# Shaping a minibinder against a GrpB family protein

A proline sits in a surface loop of the target, a GrpB family protein from Actinomycetota, with a tyrosine and a leucine from a 69-residue minibinder resting on its ring. Every structure and binding effect described here is a computational prediction, not a measurement.

Target sequence: MTAPDPDLLLEADRLRREVDLLLKTRLARPVEHVGSTAVPGLPSKPTVDLLGAVHDLDTADAAASALIAAGWELIPPEVDYRPWRRFWVLPDGDHRRAHLYLIAADHPRVDDLVRFRDHLRSDRRTAAAYGALKHRLARQHVLDRDAYTRAKMSFIDEVLDGLGDR

Starting binder: MTTAEKLAIVAEQRKLVAKLNKEQKKAQAAYLKGKADEAKRLGDKEGFEFWNYTYLAFNALARGLVKNQ

Predicted starting complex, target first:
């Protein structure tokens, strides 16, 4: 994993604008580039993570035809096991070119994702600690996705709890 | 399609994914997508719903379990 390529950042901006146009008024806020590729200098896989804060999940489901026509594929909620979101993938062969998370605008996860990104952008030490954690977890949990996800979420929650005076 | 029907499809696809190697998973995903595309071309709305959902569930399980782990 390496720092985000300038071409990846241009791709992220292009995809963000495309999803803005596809979803239009279904969005309560403009689409956000989130995740590790949105943090300069943070090693990451070259998959763009996008957040779409929608008015509600029924509104997200109403956008399905537009997303499908643009090449997005839904991870069914029955597989995703996260009823508070819709998880869409933009494939490129065997690679995931982008992820799109549609979440109701009033769900606390929306602000959590943005606040975490913004904190890592402004706090190099925390960003480095997160990168080191992900690297360590990838070695330790190659076959245990749940443990990897739990440890990553625990770190994120601790960081956000430390920002509670905001 | 009902939630119970969707969960049954997911359970079946999870069992199938566990039995297949990488090349067999690619072939199965292509087969399911082909069935969905055929149903769409024929205007078979119920068939498209079933095959497209089955494709999406299979592909998520096959690639998610392998790529994301």
């Amino acid at each position: 994993m390496t720092a985000p390529d300038p071409d990846l950042l241009l791709e992220a901006d292009r995809l963000r604008r495309e999803v803005d146009l596809l979803l239009k008024t279904r969005l309560a806020r403009p689409v956000e580039h989130v995740g590790s590729t949105a943090v300069p200098g943070l090693p990451s896989k070259p998959t763009v993570d996008l957040l779409g804060a929608v008015h509600d999940l029924d509104t997200a489901d109403a956008a399905a035809s537009a997303l499908i026509a643009a090449g997005w594929e839904l991870i069914p909620p029955e597989v995703d096991y996260r009823p508070w979101r819709r998880f869409w993938v933009l494939p490129d062969g065997d690679h995931r070119r982008a992820h799109l998370y549609l979440i109701a605008a009033d769900h606390p996860r929306v602000d959590d994702l943005v606040r975490f990104r913004d904190h890592l952008r402004s706090d190099r030490r925390t960003a480095a600690a997160y990168g080191a954690l992900k690297h360590r977890l990838a070695r330790q949990h190659v076959l245990d996705r749940d443990a990897y996800t739990r440890a990553k979420m625990s770190f994120i929650d601790e960081v956000l709890d430390g920002l509670g005076d905001r | 399609m009902t939630t119970a029907e969707k969960l049954a499809i997911v359970a079946e696809q999870r069992k199938l994914v566990a039995k297949l190697n990488k090349e067999q998973k690619k072939a199965q995903a292509a087969y399911l997508k082909g069935k969905a595309d055929e149903a769409k071309r024929l205007g078979d709305k119920e068939g498209f719903e079933f095959w497209n959902y089955t494709y999406l569930a299979f592909n998520a399980l096959a690639r998610g379990l392998v790529k994301n782990q």

That proline is Pro76. The binder's third helix covers it and the neighbouring target residues Glu73, Ile75 and Val79, while the first helix meets target Glu78, Val79 and Tyr81. A tail follows the third helix, from binder Gly64 onward. Each step mutates the parent sequence, meaning the best binder so far.

## Step 1: p.Gln69Asn

The p.Gln69Asn mutation is likely a wash. Neither amide makes a lasting target contact from the tip of the tail. The pose does shift, and binder Arg63 gives up a hydrogen bond to the target's Gly93 backbone and a salt bridge to its Asp94, ending up near the like charge of target Arg96. Gln69 stays.

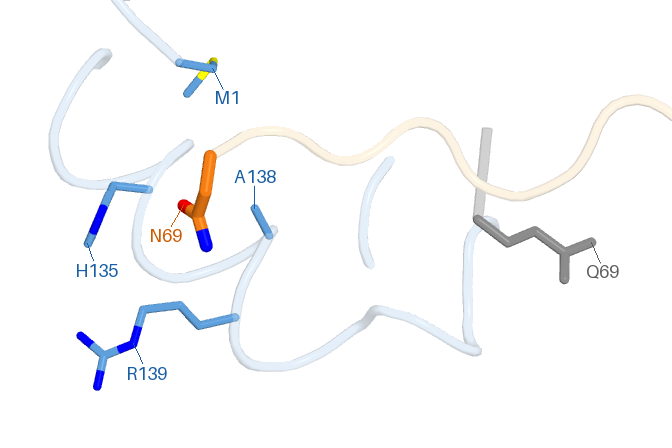
The p.Gln69Asn site with the old binder overlaid on the new pose, showing the old side chain in gray, the new in orange, and target Met1, His135, Ala138 and Arg139 in blue. Here and below, any dashes link polar atoms that lie close in one sampled model; the discussion ignores those that don't recur across predictions.

## Step 2: p.Ala60Leu

Next to the parent sequence, the p.Ala60Leu variant is predicted to bind far worse. Ala60, in the third helix, sets its methyl group against target Ile75, and with leucine the binder cannot be placed reliably. Presumably the helix lies too close to the target to fit a bulkier group, so alanine remains.

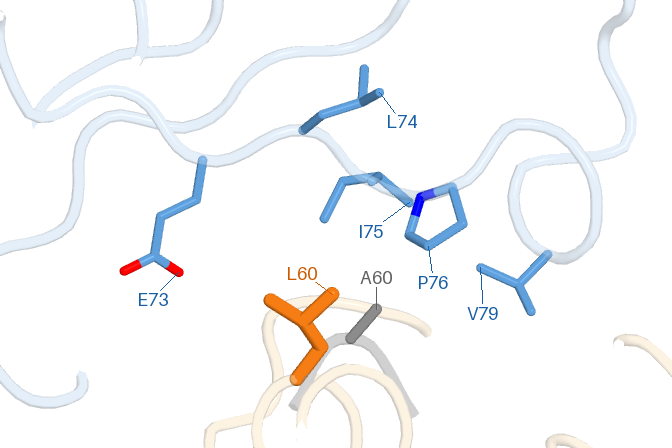
The p.Ala60Leu site with target Glu73, Ile75, Pro76 and Val79.

## Step 3: p.Tyr55Val/p.Leu61Phe

The pair p.Tyr55Val/p.Leu61Phe leaves a weaker predicted binder. In the parent's third helix, Tyr55 lies against target Glu73 and hydrogen-bonds to it, while Leu61 touches target Val79. The variant has no dependable docked position. Valine cannot make that hydrogen bond and phenylalanine may crowd Val79, but either could be responsible. Both are dropped.

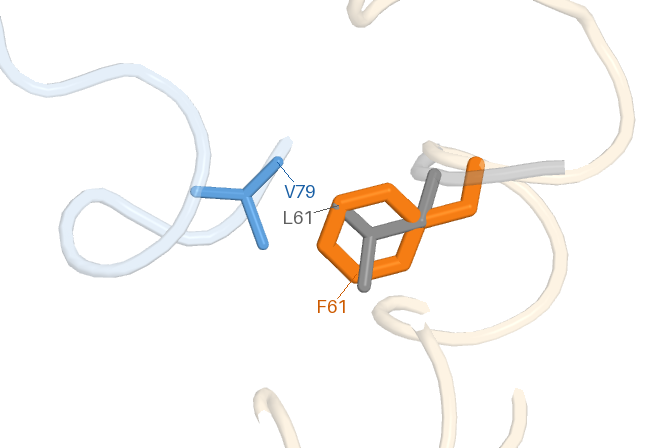
The p.Leu61Phe site with target Val79.

## Step 4: p.Leu65Ile

Following p.Leu65Ile, the target is expected to be bound better than by the parent sequence. Leu65, in the tail, has no stable partner. Isoleucine nestles against target Val79 and Phe87, and its backbone hydrogen-bonds to target Arg96. Binder Lys33 also gains a salt bridge to target Glu73, and binder Lys67 reaches target His99. Branching closer to the backbone may help settle the tail on this hydrophobic patch. Ile65 is carried forward.

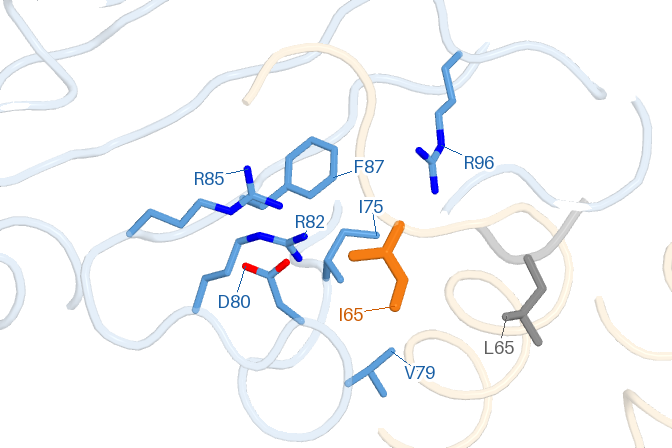
The p.Leu65Ile site, old binder overlaid on the new pose, with target Ile75, Val79, Phe87 and Arg96.

## Step 5: p.Val66Ile

The p.Val66Ile mutation likely makes little difference. Val66 leans on target Arg82 and Thr149, whereas isoleucine meets target Phe87 and His99 and makes a backbone hydrogen bond to Arg85. Binder Lys67 moves from target His99 to Thr149. The tail seems merely to exchange partners, and the parent sequence stands.

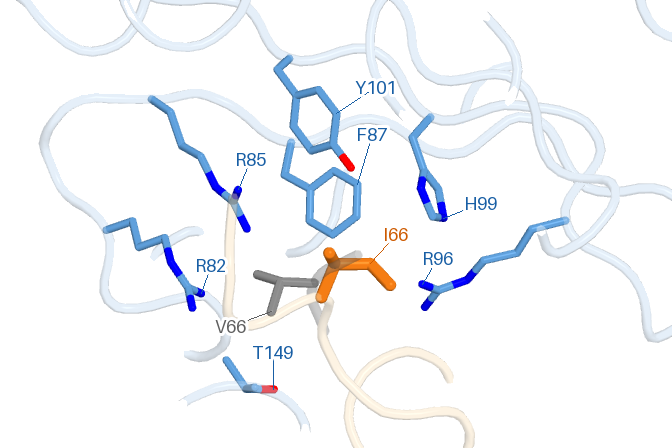
The p.Val66Ile site with target Arg82, Arg85, Phe87, His99 and Thr149.

## Step 6: p.Ala57Glu

Compared with the parent sequence, the p.Ala57Glu variant is computed to bind far worse. Ala57, in the third helix, just grazes target Pro76 and Val79, and glutamate yields no trustworthy complex. A carboxylate here would probably shed water against nonpolar side chains that offer nothing in return. Alanine is retained.

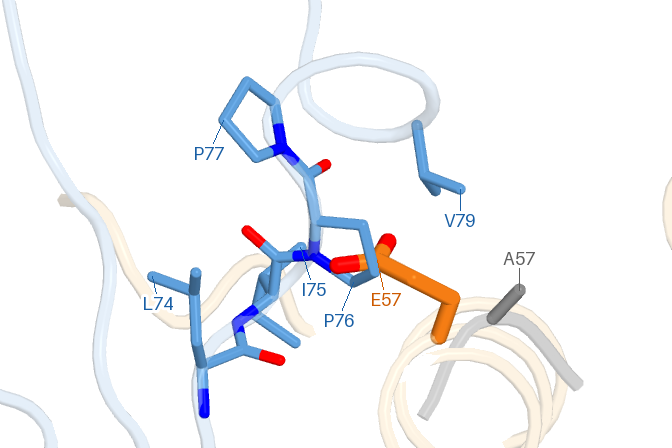
The p.Ala57Glu variant overlaid on the parent's pose, with target Ile75, Pro76 and Val79.

## Step 7: p.Lys67Ser

The p.Lys67Ser mutation makes for a stronger predicted binder. Lysine lies against target His99, while serine only brushes target Arg82, Arg85, Tyr101 and Thr149. Such light contacts do not explain the gain, though removing a long, positive side chain near those arginines may help. Ser67 joins the parent sequence.

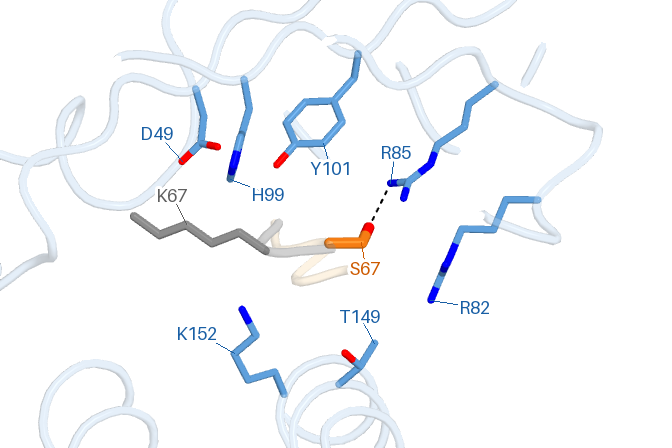
The p.Lys67Ser site with target Arg82, Arg85, His99, Tyr101 and Thr149.

## Step 8: p.Val10Ala/p.Asn68Tyr

After p.Val10Ala/p.Asn68Tyr, the target is expected to be bound about as well as before. In the first helix, alanine keeps only a trace of valine's packing against target Val79. In the tail, Asn68 skims target Tyr101, Arg109 and Lys152, whereas tyrosine presses against target Tyr101 and Leu113.

Binder Arg14 and Tyr53 gain packing with target Tyr81 and Glu78 respectively, and the binder's Gln69 backbone bonds to target Ser36, but binder Lys26 loses packing with target Asp94. A gain in the tail could be cancelling a loss in the helix, or both mutations could be neutral. Neither is kept.

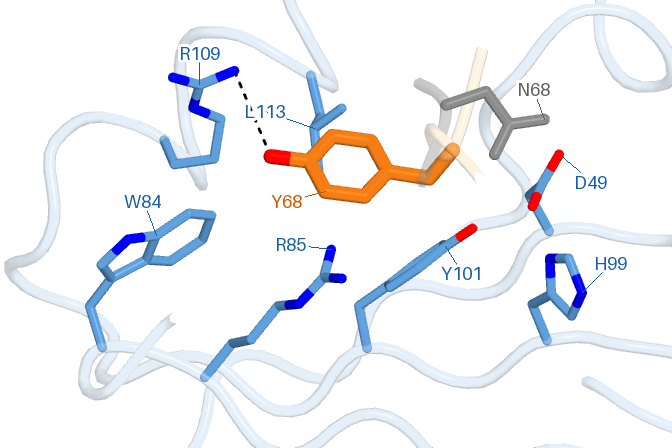
The p.Asn68Tyr site with target Tyr101, Arg109 and Leu113.

## Step 9: p.Ser67Asn

The p.Ser67Asn mutation is likely neutral. Serine's glancing contacts give way to a backbone hydrogen bond with target Lys152. That bond does not use the asparagine side chain, which may have little to add here. Serine stays.

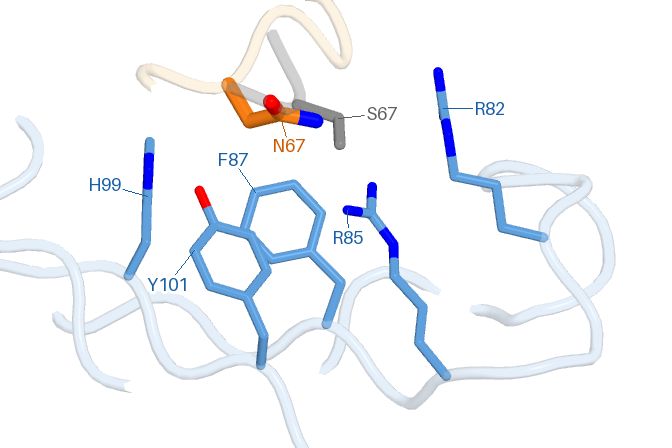
The p.Ser67Asn site with target Arg82, Arg85, Phe87 and Tyr101.

## Step 10: p.Asn68Lys

Against the parent sequence, the p.Asn68Lys variant is predicted to bind worse. In place of asparagine's faint contacts, lysine lies along target Tyr148 and makes a backbone hydrogen bond to target Lys152. These contacts do not account for the loss, but a positive charge may be unwelcome near the target's Lys152 and Arg109. The mutation is discarded.

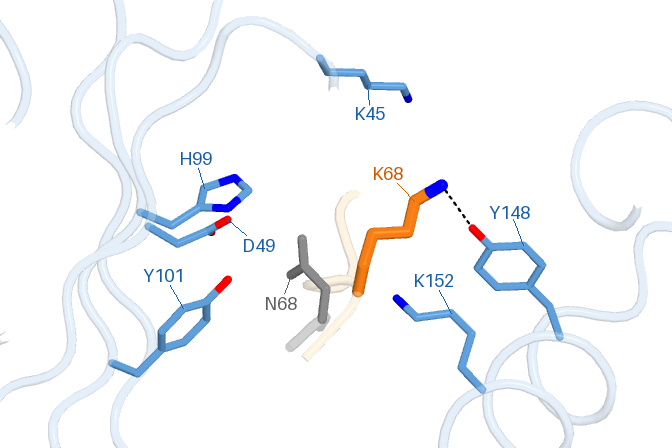
The p.Asn68Lys site with target Lys45, Tyr101, Tyr148 and Lys152.

## Step 11: p.Ser67Gly

The p.Ser67Gly mutation leaves an about equally good binder, as modelled. Like serine, glycine touches the target only lightly, here at Arg85, Phe87, His99 and Tyr101. Since serine, asparagine and glycine fare alike, the gain in step 7 plausibly comes from losing lysine. The parent sequence is unchanged.

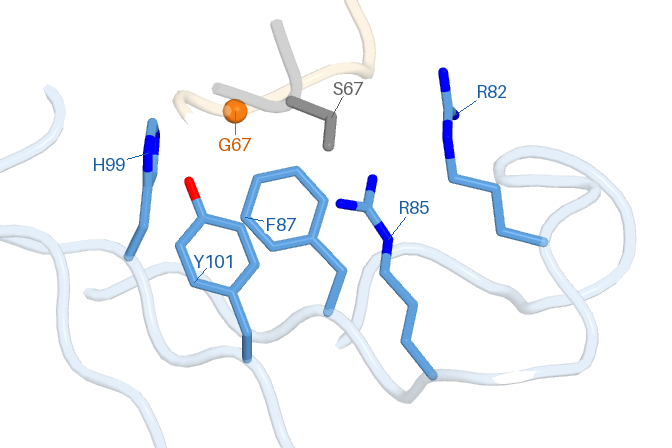
The p.Ser67Gly site with target Arg85, Phe87, His99 and Tyr101.

## Step 12: p.Asn68Phe

Following p.Asn68Phe, the target is predicted to be held more tightly than by the parent sequence. Where asparagine hardly engages, phenylalanine settles among target Tyr101, Leu113 and Met153, with a backbone hydrogen bond to Tyr101. Binder Ser67 now rests on that tyrosine too. An uncharged ring seems to suit this largely hydrophobic surface, consistent with the similar packing of tyrosine in step 8. Phe68 is adopted.

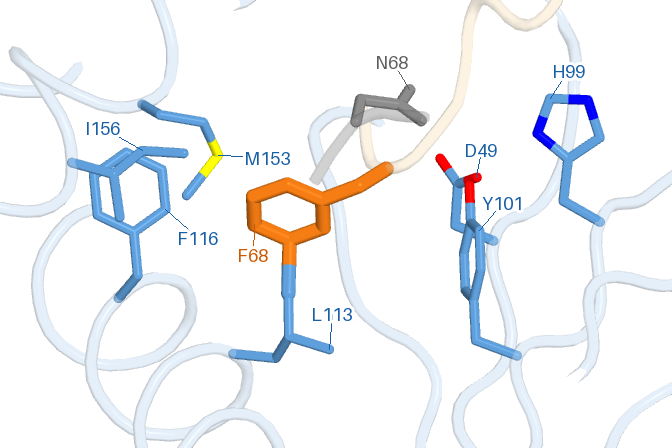
The p.Asn68Phe site with target Tyr101, Leu113, Phe116, Met153 and Ile156.

## Step 13: p.Ala57Val

The p.Ala57Val mutation is likely a wash. Valine turns alanine's slight touch on target Pro76 and Val79 into firmer packing against the proline. There appears to be room for a modest nonpolar group but no reward for it, so alanine stays.

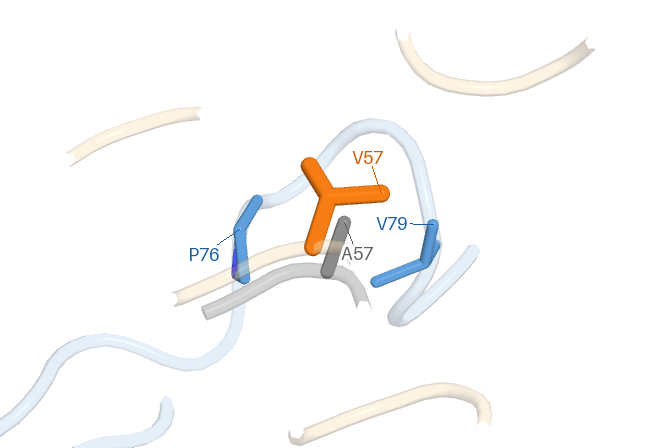
The p.Ala57Val site with target Pro76 and Val79.

## Step 14: p.Ala57Pro

Next to the parent sequence, the p.Ala57Pro variant has far worse predicted binding. Proline sits against target Pro76 as valine does, so that contact is an unlikely cause. Lacking a backbone NH, it probably distorts the third helix. The tail also rearranges: binder Ile65 leaves target Val79, binder Val66 meets target Arg145, and binder Gln69 reaches target Arg82 and Leu113. Proline is rejected.

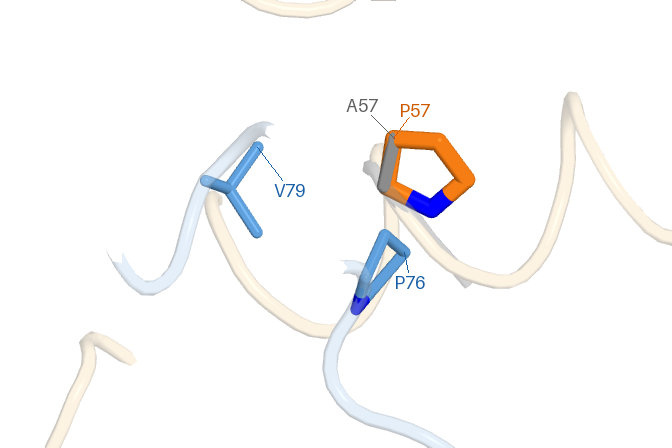
The p.Ala57Pro site with target Pro76 and Val79.

## Step 15: p.Arg63Gln/p.Val66Ile

Together, p.Arg63Gln/p.Val66Ile give a stronger predicted binder. Arg63, ending the third helix, rests on target Asp94 and hydrogen-bonds to its backbone, but lies close to the positive target Arg96. Glutamine preserves that bond, and both touches and hydrogen-bonds to Arg96. At binder position 66, scattered light contacts become packing against target Arg145, while binder Ile65 adds target Ile75.

Relief of charge repulsion is an attractive explanation, since p.Val66Ile alone is neutral in step 5. The tail has changed since then, however, and p.Arg63Gln is not tested alone, so the credit belongs to the pair. Both are kept.

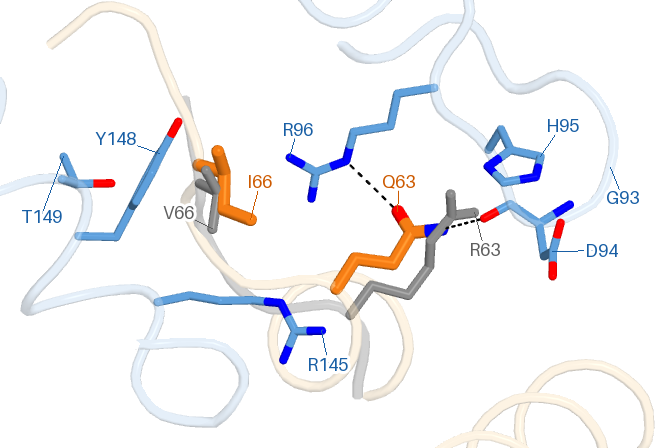
The p.Arg63Gln/p.Val66Ile sites with target Asp94, Arg96, Arg145 and Tyr148.

## Step 16: p.Ala57Asp

With p.Ala57Asp, the target is expected to be bound far more weakly than by the parent sequence. Alanine's light contact with target Pro76 and Val79 gives way to a complex that cannot be modelled with confidence. As with glutamate, a charge facing a nonpolar surface is the probable trouble, and aspartate is also a poor helix former. Ala57 remains.

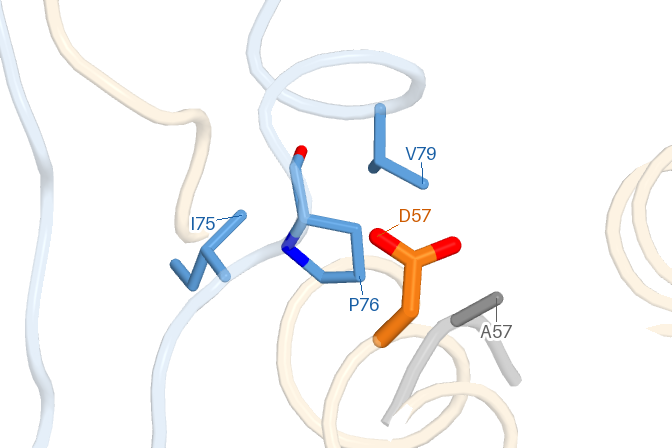
The p.Ala57Asp variant overlaid on the parent's pose, with target Ile75, Pro76 and Val79.

## The final design and what the target favors

The best design comes from step 15 and carries p.Arg63Gln/p.Leu65Ile/p.Val66Ile/p.Lys67Ser/p.Asn68Phe. It is predicted to bind far better than the start, through a confidently modelled interface.

Final binder: MTTAEKLAIVAEQRKLVAKLNKEQKKAQAAYLKGKADEAKRLGDKEGFEFWNYTYLAFNALAQGIISFQ

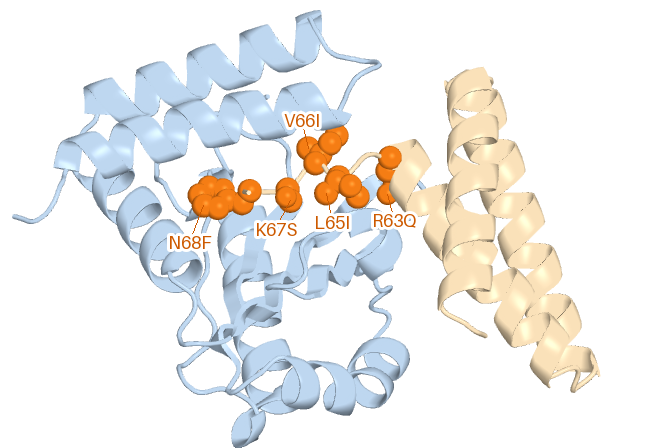
The whole final complex, with the target pale blue, the binder pale orange, and side chains that differ from the start as orange spheres.

The predictions favor a close-fitting, mostly nonpolar helical face around target Pro76. Binder Tyr53 and Leu56 cover the proline, Ala60 meets target Ile75, and Val10 and Leu61 meet target Val79. Around these, binder Lys6, Leu7 and Tyr53 engage target Glu78, binder Lys33 and Tyr55 pair with target Glu73, and binder Lys26 bridges to target Asp94. Alanine suits binder position 60, and alanine or valine suits 57. Leucine at 60 and an acid or proline at 57 carry large predicted costs, and p.Tyr55Val/p.Leu61Phe is also disfavored.

The computed gains come from the end of the binder's third helix and its tail. They favor isoleucine at 65 against target Ile75, Val79 and Phe87, a small uncharged residue at 67, phenylalanine at 68 against target Tyr101 and Leu113, and glutamine at 63 together with isoleucine at 66, beside target Arg96 and Arg145. This part of the target mixes hydrophobic patches with basic side chains, and the predictions favor covering it with uncharged residues and avoiding lysine at 67 and 68.